Q: What chemical problem does this site on the Streptomyces ESX-1 secretion-associated protein pose?

A: A binder has to match a helical surface where two isoleucines and several small residues lie between acidic side chains, so it meets both nonpolar and charged ground. All structures and binding outcomes here are computed, and none has been checked by experiment.

Q: The target sequence is: MTNTDPKDLAAQAAEAIRNLNHATQSTKGELTYPGDAYKTVASLKLLTQRLPQSFEQLAGFLEVLATGAVTADYGAPDDHLAEARSGLGSAAIIAETLAGHLDRAHSALAPLGYDTTAEA

The starting minibinder, 81 residues long, is: SPEAERRSKEIIDEIAAVLIELGYLLGKAAAGEGDQPERIEQLFDRAIELLRELAAVSGRDFEWFIEAIQNKRRIYERRRQ

Modelled complex:
């Protein structure tokens, strides 16, 4: 049985990015050729393209919560829900723009090669 | 259509820019680091206008997001008073 808990899945994604940050440090030597960057950016573009749906679905859940008996330690529950939904909506739109920038970067990398005979 | 798809991408980029500035200014107002009510209201208006245009061009539904933005606007206006 696979883990389908949204909070665990999100934590795994965050951990994967932390590992990516370690792996891409200049001192690690794991990025050698343009193809390494091309493939890495392709996957980051895909990750970013998938984010808007998750944000929108979380915002939809918060709308369902707003019809229930939600409480807050301070302030009005509806104010907190509105702030969260607005933030998730903004994040979804910004992620769409981010994906566009990654697509442009990915496309720019596509024609690159590396001449290994010159590096000696 | 190709022209509708290109127009949609342009609108999305403009909305993102508007939302980034709006969030920044709202954050500063909430922190007591300066309030720009005229600009903030313009950005609220612009975000909603662009979301409606995007909905028309793309067929996507943004009424849930427009409502969330209006609620955030009401919170901001309440805090100013």

What does A16M, in the binder's first helix, do?

A: Predicted affinity is lower. Ala16 rests against the target's Ile94 and Thr97, whereas the methionine variant has no reliable docking position. The longer side chain probably lacks room between the helices.

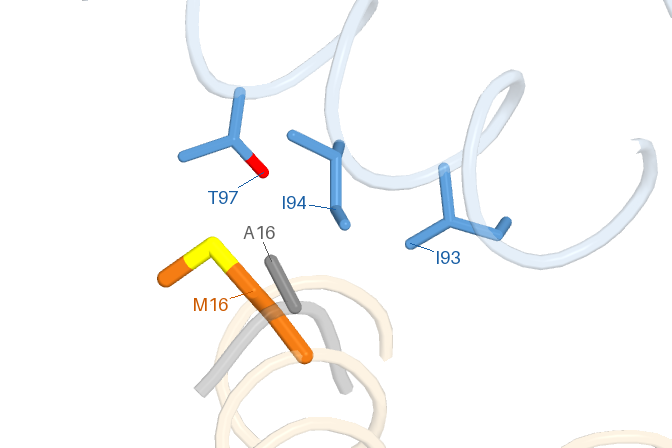
A16M near target Ile93, Ile94 and Thr97, with the old side chain gray, the new one orange and target residues blue. Here and below, any dashes link polar atoms that lie close in one sampled model; only those that persist from model to model count as bonds in the text.

Q: And I15A, next door?

A: This variant has higher predicted affinity and becomes the parent sequence. Ile15 packs against the target's Ile93, which alanine only grazes, and the binder's Lys72 loses its packing with target Ser86. These reduced contacts do not explain the gain.

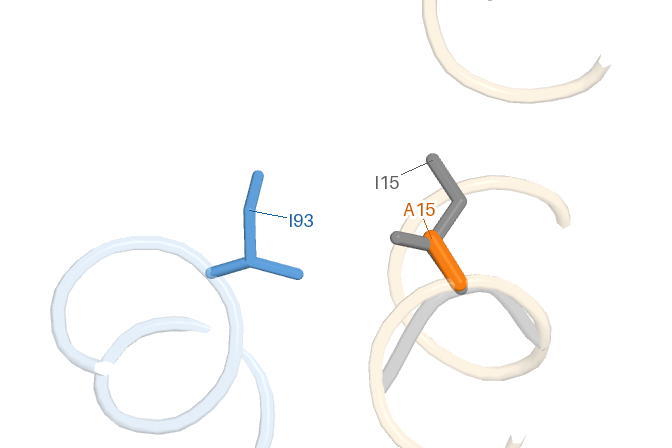
I15A beside target Ile93.

Q: What about L51E, in the second helix?

A: Predicted affinity is far lower. Leu51 only brushes the target's Ile93, yet with glutamate the binder cannot be placed with confidence. A charge may be costly beside that nonpolar residue, or may disturb the binder's own core.

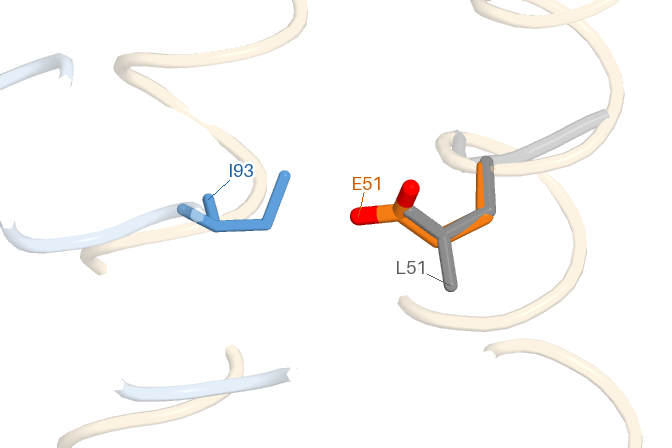
L51E overlaid on the parent's pose, with target Ile93.

Q: How does R78E fare in the third helix?

A: It lowers predicted affinity. Arg78 forms a salt bridge with the target's Asp79, while glutamate finds no lasting partner, plausibly because the two acids repel. The binder's Ala68 also loses its packing against target Ser86.

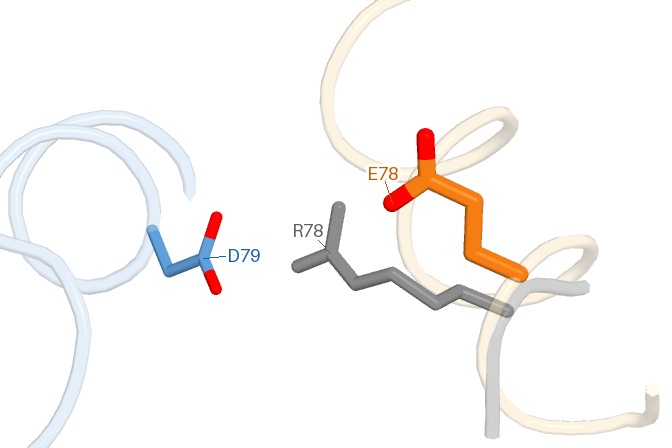
R78E with target Asp79.

Q: Back in the first helix, what comes of I20F?

A: Predicted affinity is lower than the parent's. Ile20 lies against the target's Ile94, and phenylalanine leaves the docking uncertain. Both are hydrophobic, so the ring's size or shape is the likely trouble.

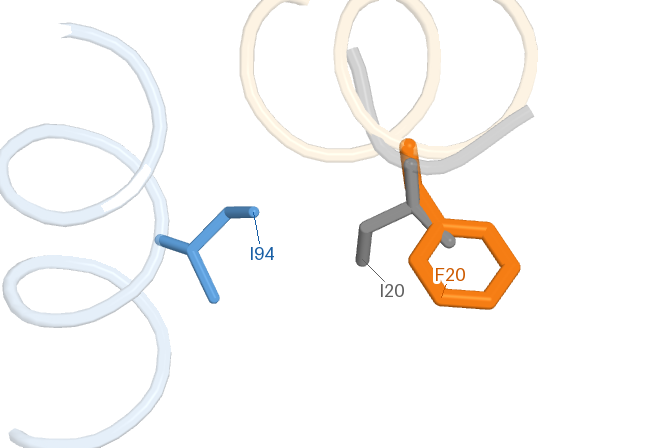
I20F next to target Ile94.

Q: What happens with L54R and F65N together?

A: The pair gives lower predicted affinity. In the parent, Leu54 on the second helix grazes target Ile93, and Phe65 on the third covers target Ser86, Gly89 and Ser90. The variant has no dependable bound arrangement. Each substitution makes a nonpolar position polar, and either could be responsible.

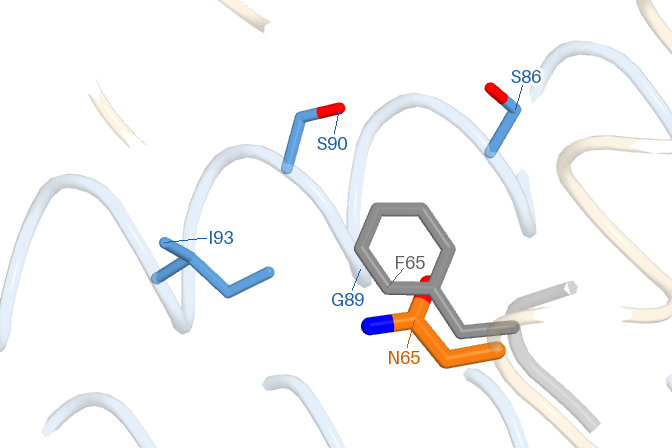
F65N with target Ser86, Gly89, Ser90 and Ile93.

Q: And L19R combined with F65Y?

A: Here predicted affinity is far lower. Leu19, in the first helix, sits against target Ser90 and Ile93, beside the patch under the binder's Phe65, and the variant settles into no clear position. Burying a new charge or hydroxyl could be costly, but their effects cannot be separated.

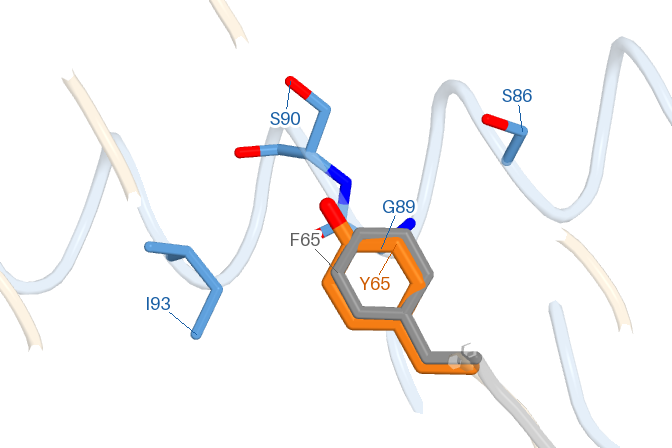
F65Y beside target Ser86, Gly89, Ser90 and Ile93.

Q: What does I75K do in the third helix?

A: Predicted affinity comes out lower. Ile75 packs against the target's Asp79, but lysine makes no stable contact despite its complementary charge. The binder's Lys72 gains a hydrogen bond to target Ser86, apparently too little to offset the lost packing.

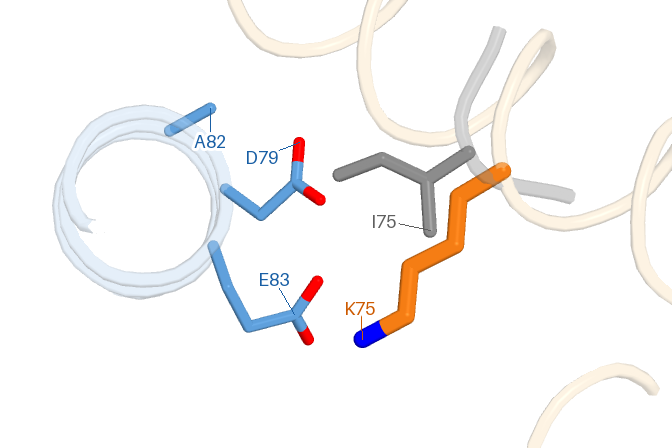
I75K near target Asp79, Ala82 and Glu83.

Q: How about E67D with I69L, on the same helix?

A: Predicted affinity is far higher, and both substitutions enter the parent sequence. Neither acid at position 67 holds a steady target contact, and Leu69, like Ile69, only skims target Ser86. Elsewhere, the binder's Leu51 now packs against target Ile93, and its Lys72 against target Ser86. The helices may seat more snugly, though neither substitution can be credited alone.

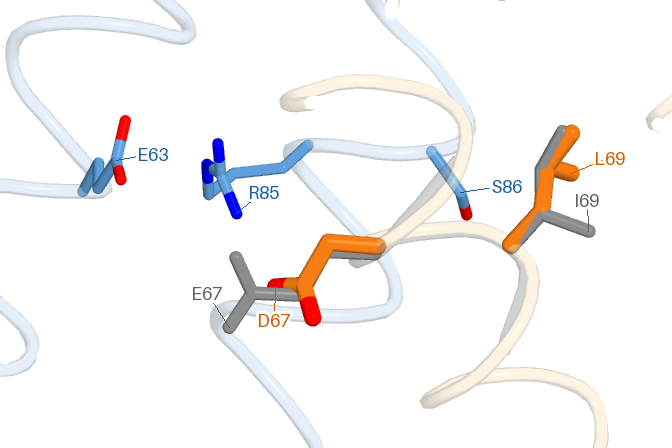
E67D and I69L with target Glu63, Arg85 and Ser86.

Q: What follows from R60M, in a binder loop?

A: Much lower predicted affinity follows. Arg60 forms salt bridges with the target's Glu56 and Glu96, and with methionine no convincing complex emerges. Methionine is long but uncharged, which suggests that the charge pairing matters.

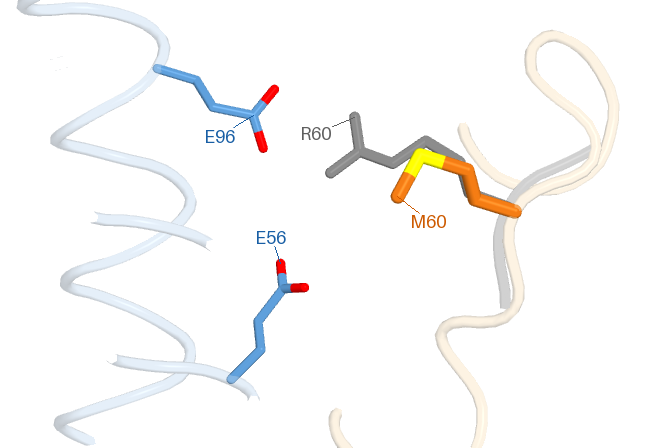
R60M overlaid on the parent's pose, with target Glu56 and Glu96.

Q: And A16W, in the first helix?

A: This variant's predicted affinity is far lower. Alanine's fit against target Ile94 and Thr97 gives way to uncertain docking. As with methionine, the likely cause is too much bulk in a tight space.

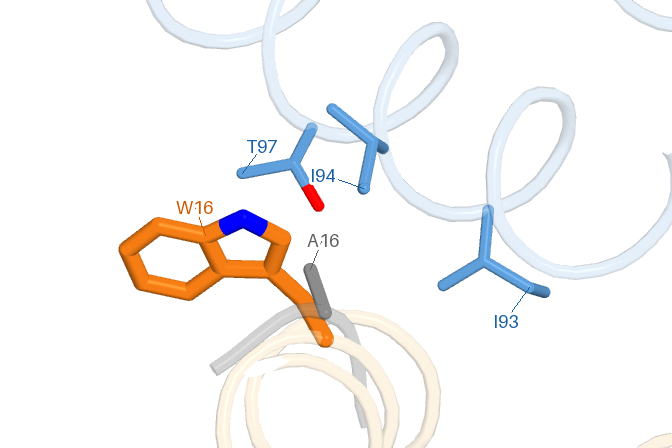
A16W near target Ile93, Ile94 and Thr97.

Q: What does K72S change in the third helix?

A: It makes predicted affinity far lower. Lys72 forms a salt bridge with target Glu83 and packs against target Ser86. Serine keeps only a glancing touch on Ser86, presumably lacking both the reach and the charge for Glu83.

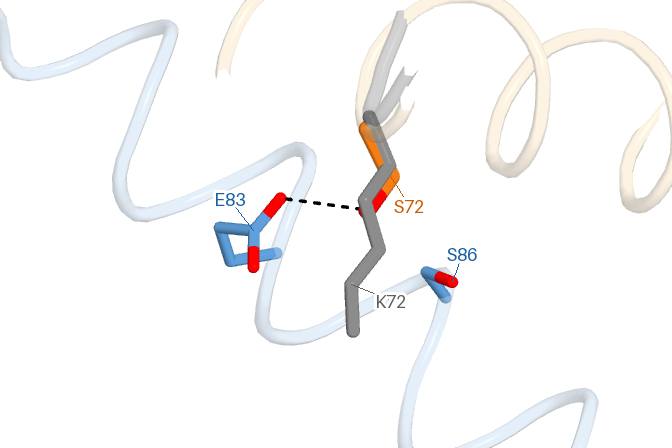
K72S with target Glu83 and Ser86.

Q: How does L19F, in the first helix, compare with the parent?

A: Its predicted affinity is lower. Phenylalanine meets target Ser90 and Ile93 as leucine does, but the binder's Leu51 loses its packing against that isoleucine. The larger ring may hold its neighbor away.

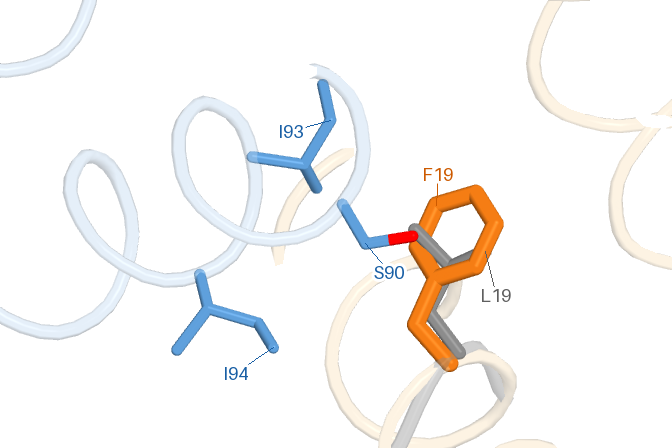
L19F near target Ser90, Ile93 and Ile94.

Q: What about I75H, in the third helix?

A: Predicted affinity is much lower. Histidine hardly reaches target Asp79, where isoleucine packs, and the binder's Leu51 and Lys72 lose their packing with target Ile93 and Ser86, respectively. Taken with the lysine variant, this suggests that an aliphatic side chain suits the position despite the nearby acid.

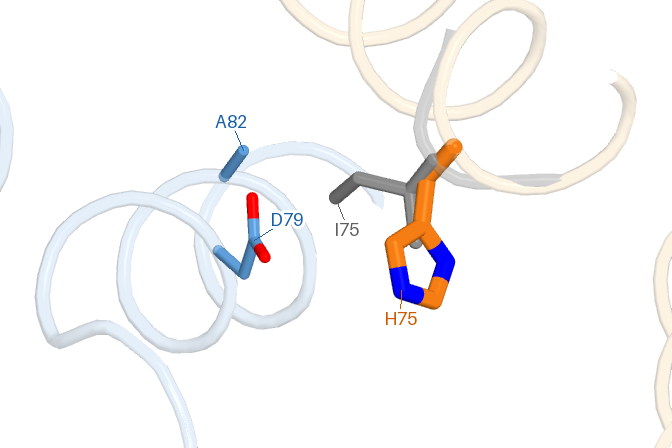
I75H beside target Asp79 and Ala82.

Q: And L51R, in the second helix?

A: Arginine gives far lower predicted affinity. In this parent Leu51 packs against target Ile93, and the variant has no well-defined placement. Since both charges fare badly, the position probably needs to be nonpolar.

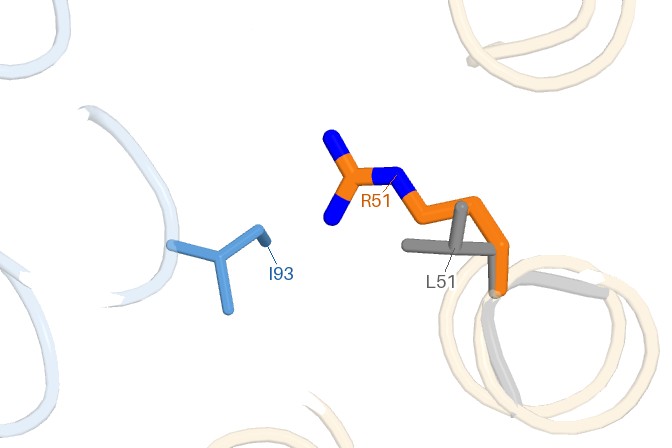
L51R overlaid on the parent's pose, with target Ile93.

Q: What is the effect of G23D, in the first helix?

A: Predicted affinity is lower. Gly23 has no persistent target contact, and aspartate just reaches target Ser90. Meanwhile the binder's Ala16 and Lys72 lose their packing with target Thr97 and Ser86, respectively, so the added side chain may nudge the binder out of place.

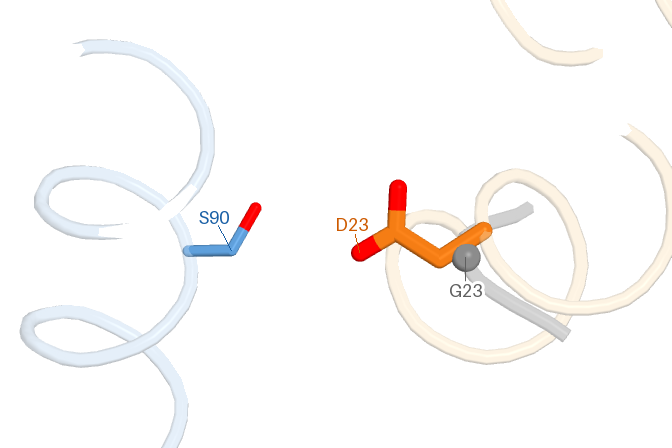
G23D with target Ser90.

Q: How does N71A turn out, in the third helix?

A: Predicted affinity is higher, and the substitution is kept. Asparagine and alanine both touch target Ala82 only lightly, but the binder's Lys72 adds packing against target Glu83. Alanine may stabilize the helix or give the lysine room.

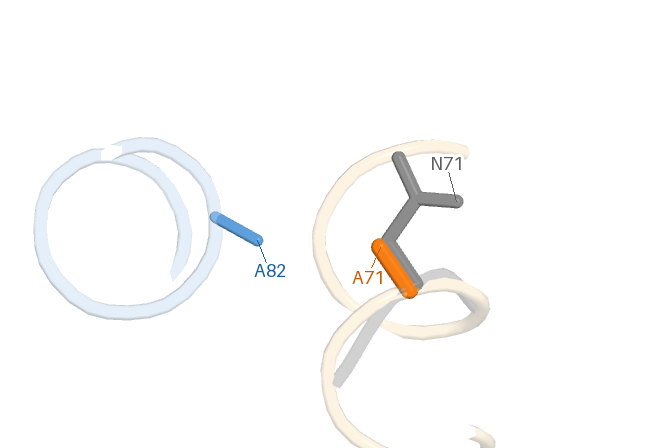
N71A beside target Ala82.

Q: Which variant ranks best overall?

A: The one carrying I15A, E67D, I69L and N71A, with a confidently modelled interface and far higher predicted affinity than the start. Its sequence is: SPEAERRSKEIIDEAAAVLIELGYLLGKAAAGEGDQPERIEQLFDRAIELLRELAAVSGRDFEWFIDALQAKRRIYERRRQ

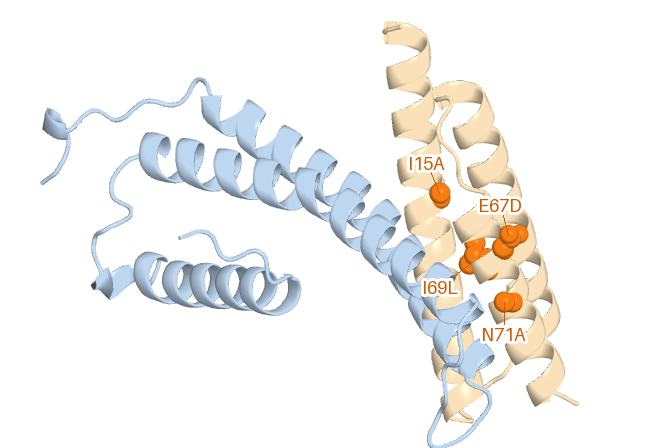
The final complex, with the target pale blue, the binder pale orange and the side chains that differ from the start as orange spheres.

Q: So what does this target want from a binder?

A: The predictions favor a closely fitted nonpolar center. The binder's Leu19, Leu51 and Phe62 gather around target Ile93, while its Ala16 and Ile20 meet target Ile94. Position 16 does best small, and positions 19 and 20 prefer aliphatic side chains to phenylalanine. The binder's aromatic Trp64 and Phe65 cover target Gly89, and its Ala68 lies against target Arg85 and Ser86, although no variant isolates their contributions.

Around that center, the predictions favor positive charges at particular places: binder Arg60 for target Glu56 and Glu96, binder Lys72 for target Glu83, and binder Arg78 for target Asp79. Binder position 75 does better with isoleucine than with lysine or histidine, and alanine serves well at 15 and 71. The changes to avoid in the binder, by these predictions, are bulk at 16, charge at 51, aspartate at 23 and removal of those salt bridges.